# Designing a nanobody against a plant BRCT domain

The target is the BRCT domain of BRCA1-associated RING domain protein 1 from Arabidopsis thaliana.

Target sequence: EQTPAFTKELVLCGSALSKSDKKLMESLAVRFNATISRYWNPSVTHVIASTDEKGACTRTLKVLMGILNGKWIINAAWMKASLKASQPVDEEPFEI

Starting nanobody, numbered sequentially along the chain: EVQLVESGGGLVQTGDSLRLSCAASGSTSGIDLMAWFRQAPGKQRELVARVMSDGDIGYADFAKVRFTISRDTAKQTVYLQMSSLRPEDTAVYYCAVAGALRAYWGQGTQVTVSS

The two are predicted to dock like this:
């Protein structure tokens, strides 16, 4: 009940993701009927980034534009958790 | 802990030019991106132009020809030179910066273009 952001349309934009995380994103998009955008645009809802051991991510244009436009900036771990749960899980615990 | 001060707005006529300035102060060493947005009455706020700390620049389609963004890194100031202004450009123009996963916004400066 805490996933209103996924009730209508998910537009995912990956930022500096590994090959394995890109494949996870593709799987997530197929399973949850989400759109993947290769480039930043205002329709993006989630910017998905990998974090290092200190919780930092690369500050790419995608991440920075997401920040300015108030979009979710979330750790790639969100994808694994959502696939494991068979539904998009809450973003807040994965917010970078 | 970053403060943004916009200036340069005002009332002008169609065809005029204006130069907006936005000075950033405070903890500015972590700024990665500076941008101009605008919001016309009843419309969503939209990007006008942005510049990355490495110099990479992007424009919205409506701004490509008539507007120029620039940054003075020594002064931590971003400018928007607006040319050939039209009534459709009437809006509150906001300066914004992003860095360290945080966004900071100015209070906006009104630009009004009459015919």
């Amino acid at each position: 009940e805490q996933t209103p952001a996924f009730t209508k349309e998910l537009v995912l934009c990956g930022s500096a993701l590994s090959k394995s995380d890109k494949k996870l994103m593709e799987s997530l998009a197929v399973r949850f009927n989400a759109t993947i955008s290769r480039y930043w645009n205002p329709s993006v809802t989630h910017v998905i980034a990998s974090t290092d051991e200190k919780g930092a991510c690369t500050r790419t244009l995608k991440v920075l534009m997401g920040i300015l436009n108030g979009k979710w900036i979330i750790n790639a771990a969100w994808m694994k958790a959502s696939l494991k749960a068979s539904q998009p899980v809450d973003e807040e615990p994965f917010e970078i | 802990e970053v403060q943004l001060v916009e200036s340069g707005g005002g009332l002008v006529q169609t065809g005029d030019s204006l130069r907006l300035s936005c000075a950033a102060s405070g903890s500015t060493s972590g700024i990665d991106l500076m941008a101009w947005f605008r919001q016309a009455p009843g419309k969503q706020r939209e990007l006008v132009a942005r510049v990355m700390s490495d110099g990479d620049i992007g424009y919205a389609d409506f701004a490509k020809v008539r507007f120029t963004i620039s940054r003075d890194t020594a002064k931590q100031t971003v400018y928007l030179q607006m040319s050939s202004l039209r009534p459709e450009d009437t809006a509150v123009y906001y300066c914004a910066v992003a860095g360290a996963l945080r966004a900071y916004w100015g209070q906006g400066t009104q630009v009004t273009v009459s015919s």

All structures and binding outcomes here are computed predictions, and none has been measured in an assay.

## CDR3 and its neighbours

The first variant carries L101→M in CDR3, where the binder's leucine lies against target I67 and I96. The predicted verdict is an improved binder. Methionine keeps those partners and also reaches target C57, R59, V63 and I73. Its long, unbranched side chain probably follows this largely hydrophobic surface better than leucine can. This variant becomes the parent sequence, the best design so far, from which the next variants are made and against which they are judged.

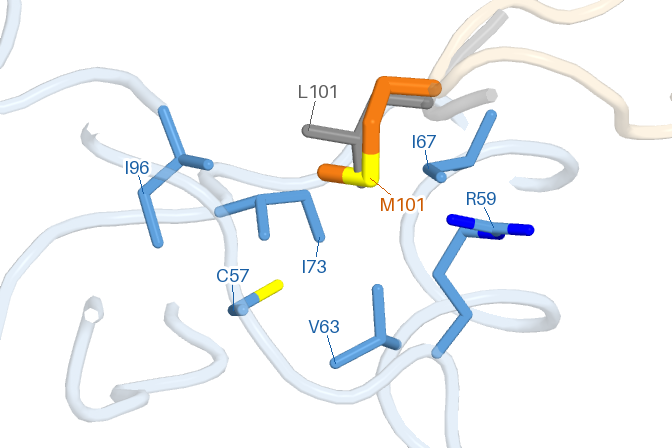
L101→M with target C57, R59, V63, I67, I73 and I96, showing the old side chain in gray, the new one in orange and target residues in blue. Each close-up shows one of several predicted models, with close polar atoms joined by dashes; the description keeps to bonds found in a majority of the models.

Next, R50→L replaces a CDR2 arginine that rests on target L61, while M101→V shortens the methionine just introduced. Predicted affinity worsens sharply, and the complex cannot be modelled reliably. Valine may lack methionine's reach, but the loss of arginine could also be responsible.

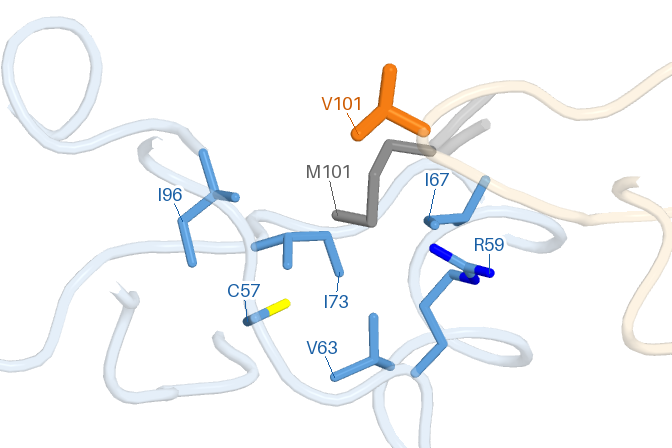
M101→V with target C57, R59, V63, I67, I73 and I96.

A35→F enlarges a CDR1 alanine that grazes target L68, and A103→L enlarges a CDR3 alanine that meets target I67 and L68. Introduce both and the result is a steep decline in predicted binding. No dependable binding geometry emerges. Both mutations add bulk near the same target leucine, so crowding is plausible.

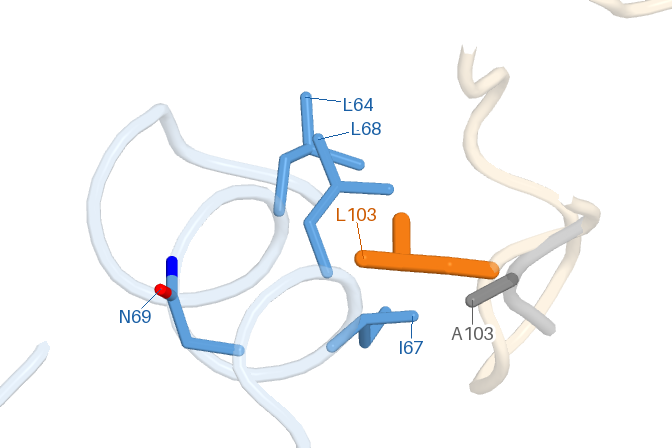
A103→L, laid onto the parent's pose, with target L64, I67, L68 and N69.

## CDR1 against the target helix

Binder L33 sits against L64 and L68 on the target helix. For the L33→F variant, the predicted verdict is a severely impaired binder. The ring adds contacts with target L61 and M65, and binder W105 gains L68, but binder M101 loses target R59 and V63. The larger residue may shift the nanobody enough to disturb CDR3, so added contacts in one place can come at a cost in another.

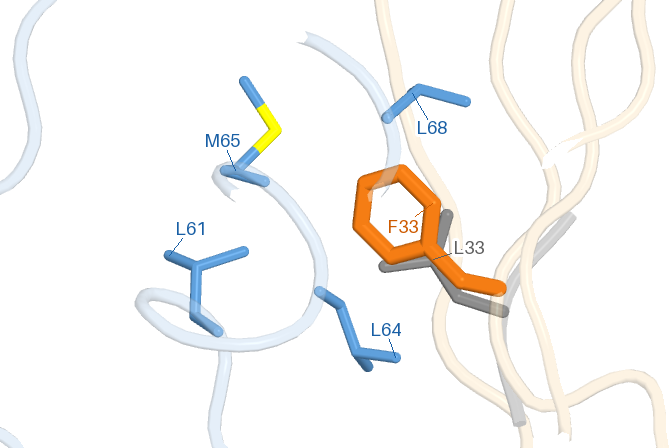
L33→F with target L61, L64, M65 and L68.

A35→V is a modest enlargement of the binder alanine at the fringe of target L68. Predicted affinity worsens. Valine now meets L68 fully and binder L33 gains target M65, but binder L47 loses M65 and binder M101 loses target R59. Even a small addition seems to unsettle the surrounding fit, suggesting little spare room here.

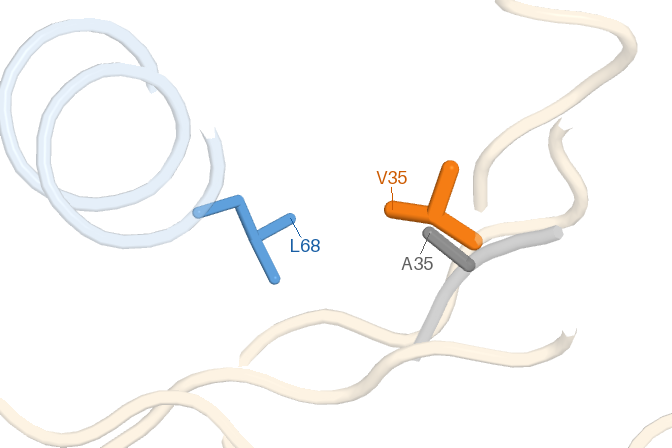
A35→V with target L68.

Binder D32 touches target L64 and forms a salt bridge with target R59. D32→N removes its charge, while R50→M removes the charge of the binder residue beside target L61. Together they bring a large decline in predicted binding and leave the binder's placement uncertain. Asparagine resembles aspartate in shape but cannot form a salt bridge, which may explain part of the loss.

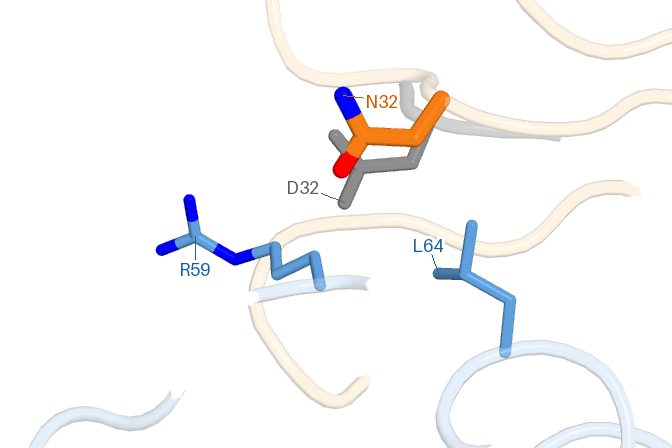
D32→N with target R59 and L64.

## Around target L64, I67 and L68

In CDR3, A98 contacts target L64 and L68, and A103 contacts target I67 and L68. The variant with A98→L and A103→G is predicted to be a badly impaired binder, with no trustworthy model of the complex. Leucine may be too large for its space, while glycine gives up a methyl group and could loosen the loop.

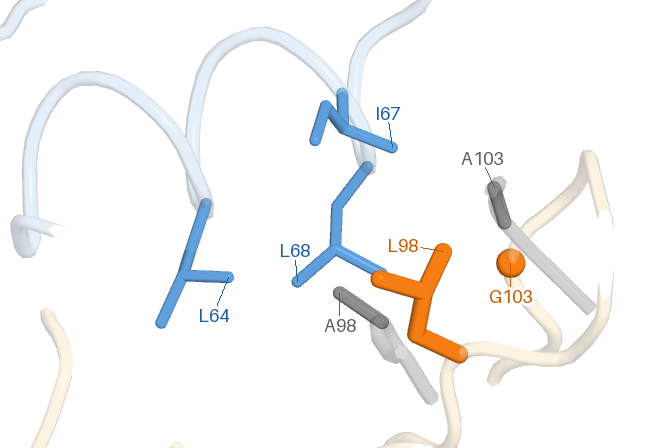
A98→L and A103→G with target L64, I67 and L68.

D32→W replaces the binder's charged partner for target R59, and A103→Y replaces the small residue beside target I67 and L68. Predicted affinity falls a long way, and the model finds no convincing arrangement. The pair sacrifices a salt bridge and asks the interface to hold two large rings, either of which could be costly.

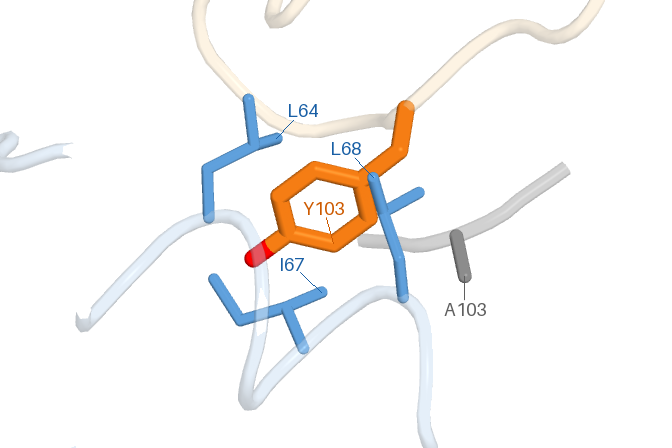
A103→Y with target L64, I67 and L68.

L33→I and A98→I alter two binder residues that both touch target L64 and L68. Introduce them and predicted binding declines. Both isoleucines keep these partners, and binder I98 adds target I67, but binder A103 loses I67 and L68. The enlarged residue 98 may be displacing its loop neighbour from the helix.

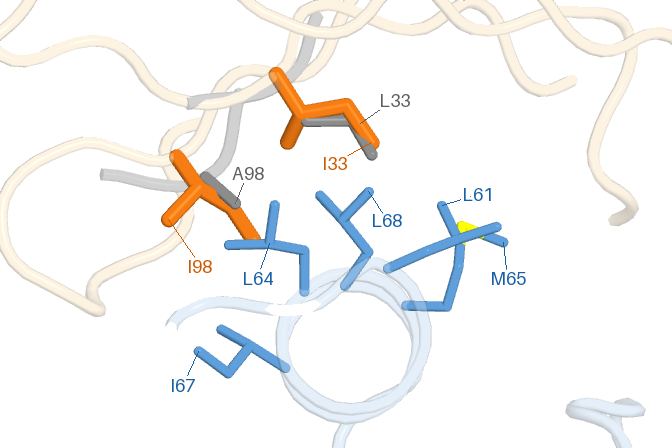
L33→I and A98→I with target L61, L64, M65, I67 and L68.

V97→L changes a CDR3 residue that only brushes target L68, and A98→P changes the adjacent alanine on target L64 and L68. The predicted verdict is a greatly impaired binder whose position on the target is unresolved. Proline restricts the backbone and lacks an amide hydrogen, so it might distort the base of CDR3, though the leucine's share is unknown.

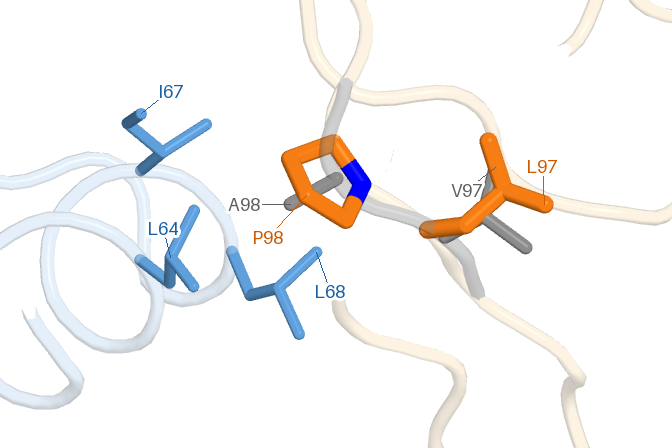
A98→P and V97→L, laid onto the parent's pose, with target L64, I67 and L68.

## Beside target L61 and R59

R50→I is made alone, at the binder arginine that leans on target L61. Predicted affinity worsens greatly. Isoleucine still touches L61, so the contacts do not explain the loss. Arginine's length or polar head may support the local structure, and its removal could have contributed in the earlier leucine and methionine variants too.

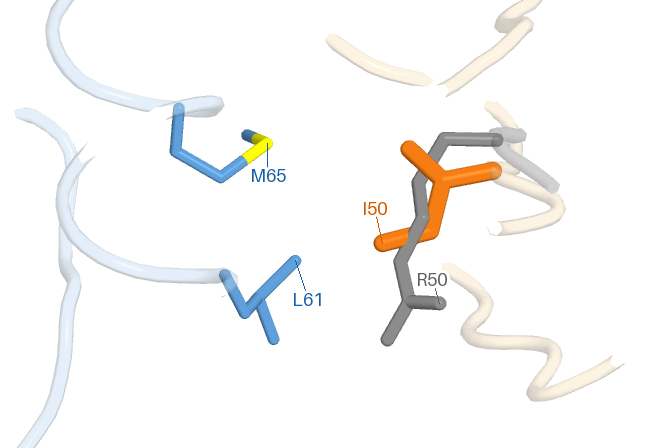
R50→I with target L61 and M65.

D32→W again replaces the aspartate that pairs with target R59, now alongside A96→Y at a CDR3 alanine in marginal contact with target L68. Introduce these and expected binding drops steeply, with no reliable docking. The missing salt bridge and added bulk are both plausible causes.

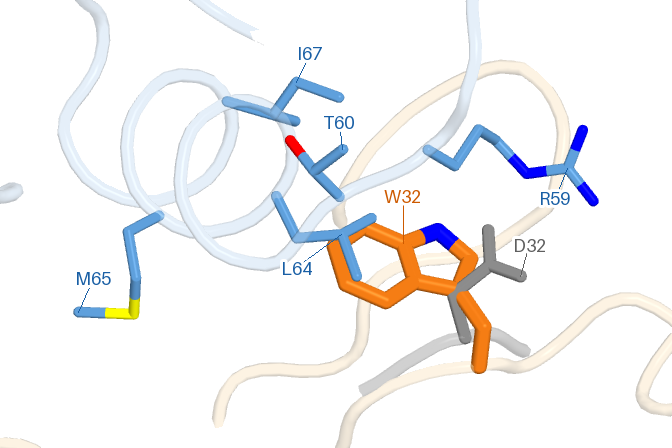
D32→W, laid onto the parent's pose, with target R59, T60, L64, M65 and I67.

## CDR1 and CDR3 along the helix

L33→I returns at the binder leucine on target L64 and L68, this time with A103→P at the alanine on target I67 and L68. The predicted verdict is an improved binder. Binder I33 keeps leucine's partners, P103 retains only target I67, and A98 gains I67. Proline may steady CDR3 at this position, but neither mutation is tested alone, so they share the credit. Both enter the parent sequence.

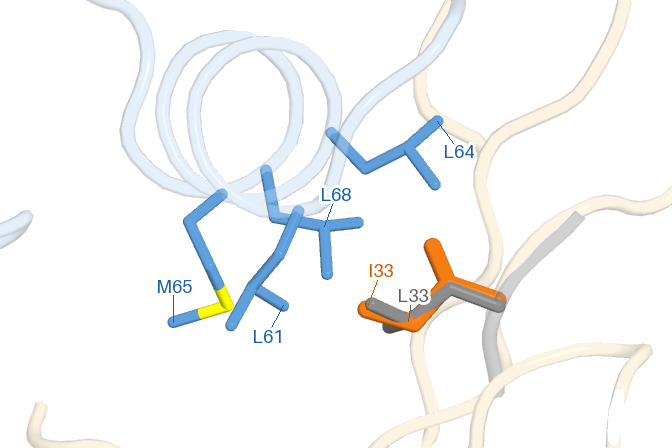
L33→I with target L61, L64, M65 and L68.

In this parent, binder A98 touches target I67 and L68, while G99 makes no lasting contact. With A98→V and G99→A, predicted affinity improves. Binder V98 adds target L64, A99 stays clear of the target, and M101 loses target I73 and I96. Valine may fill space without the crowding suspected for leucine and isoleucine, and alanine may stiffen the loop. Their effects cannot be separated, and both are carried forward.

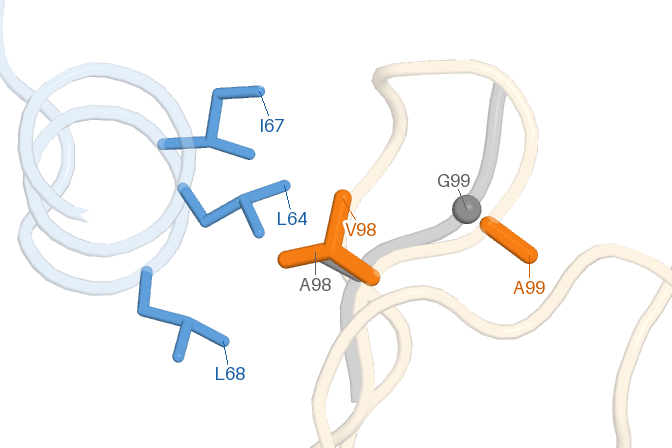
A98→V and G99→A with target L64, I67 and L68.

## Across the binding loops

R50→K keeps a positive charge beside target L61, and V97→P alters the binder valine that skims target L68. Introduce the pair and predicted binding declines heavily, leaving no credible complex. Lysine may be a poor substitute for arginine, but proline could equally disrupt the start of CDR3.

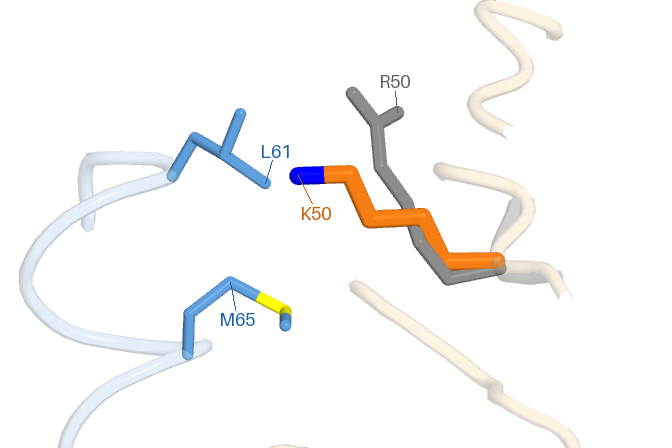
R50→K, laid onto the parent's pose, with target L61 and M65.

D32→E lengthens the acidic residue on target R59 and L64, while R50→I again replaces the arginine on target L61. The predicted verdict is a strongly impaired binder. Glutamate preserves both contacts and the salt bridge, but binder I50 only grazes target L61 and M65. Binder M52 loses target L64, and M101 regains target I96. Since R50→I is damaging alone in an earlier parent, it is the likelier cause.

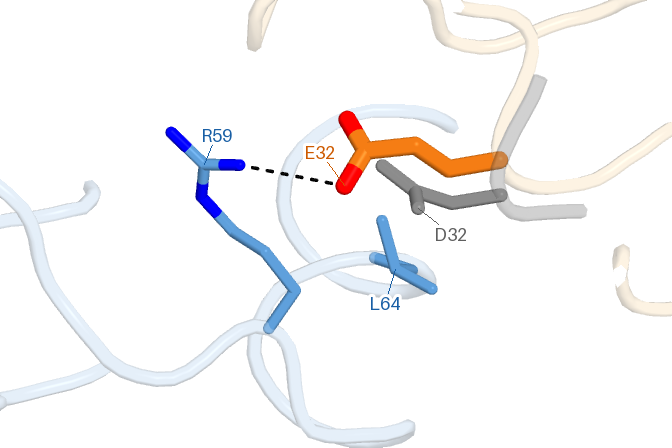
D32→E with target R59 and L64.

I33→L restores the original residue against target L64 and L68, and M101→F replaces the methionine on target C57, R59, V63 and I67. Predicted affinity worsens. Binder L33 keeps the same partners, F101 keeps methionine's and adds target I73 and I96, and P103 gains target L68, yet M52 loses target L64. A rigid ring may fit less comfortably than methionine, though the reversal at 33 could also matter.

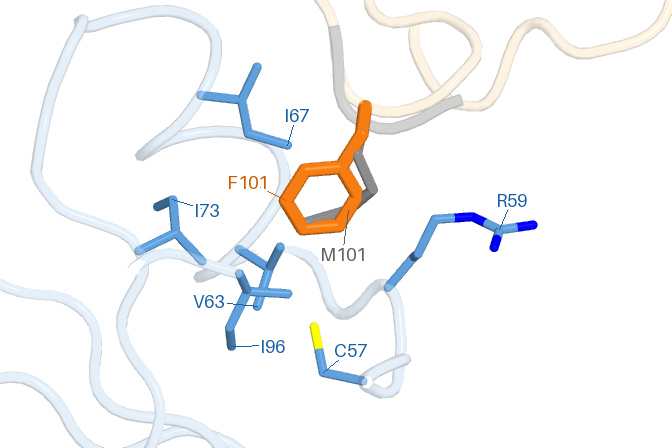
M101→F with target C57, R59, V63, I67, I73 and I96.

D32→N neutralizes the binder's partner for target R59, and V98→L enlarges the valine on target L64, I67 and L68. Introduce both and predicted binding falls sharply, with no well-supported binding mode. The result fits a need for charge at 32, limited room at 98, or both.

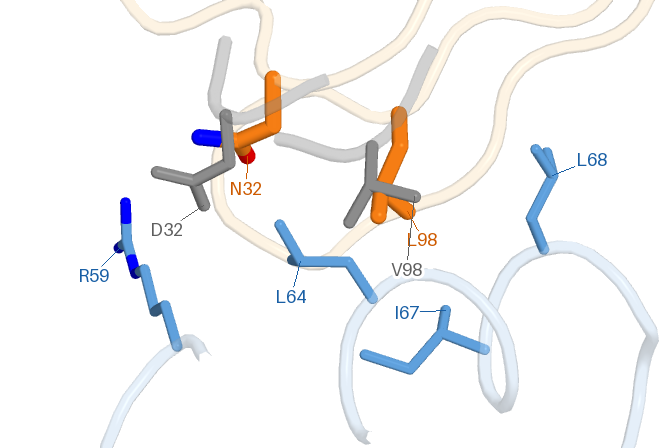
V98→L and D32→N with target R59, L64, I67 and L68.

## What the target asks of a binder

The best design carries L33→I, A98→V, G99→A, L101→M and A103→P. It is predicted to bind far better than the starting nanobody, and its interface is modelled with confidence.

Final sequence: EVQLVESGGGLVQTGDSLRLSCAASGSTSGIDIMAWFRQAPGKQRELVARVMSDGDIGYADFAKVRFTISRDTAKQTVYLQMSSLRPEDTAVYYCAVVAAMRPYWGQGTQVTVSS

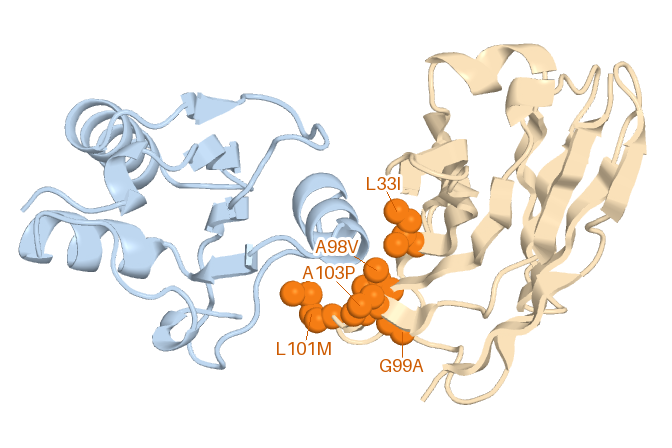
The whole final complex, with the target in pale blue, the binder in pale orange and side chains that differ from the start as orange spheres.

The predictions favor a close hydrophobic fit to the target helix at L61, V63, L64, M65, I67 and L68. Binder I33 and V98 both meet L64 and L68, and V98 and P103 meet I67. Compact nonpolar residues suit these positions, with alanine at 99 in the loop, although all four arrive in pairs. At 101 the predictions favor long, flexible methionine, which reaches target C57, R59, V63 and I67 and is the only gain traced to a single mutation.

They also favor keeping arginine at binder position 50 and an acidic residue at 32, opposite target R59. The case for arginine is firmer, since position 32 never changes alone. Binder M52 covers target L61 and L64, while framework L47 meets M65 and framework F37 and W105 meet L68. None of these is varied, so their ideal side chains remain unknown.

The main thing to avoid is excess bulk near the helix. Phenylalanine at binder 33 and valine at 35 each weaken predicted binding alone. Large residues at 96, 98 or 103 and proline at 97 or 98 appear only in pairs that fare worse. On this target, the predictions favor side chains that fill the available space without displacing their neighbours.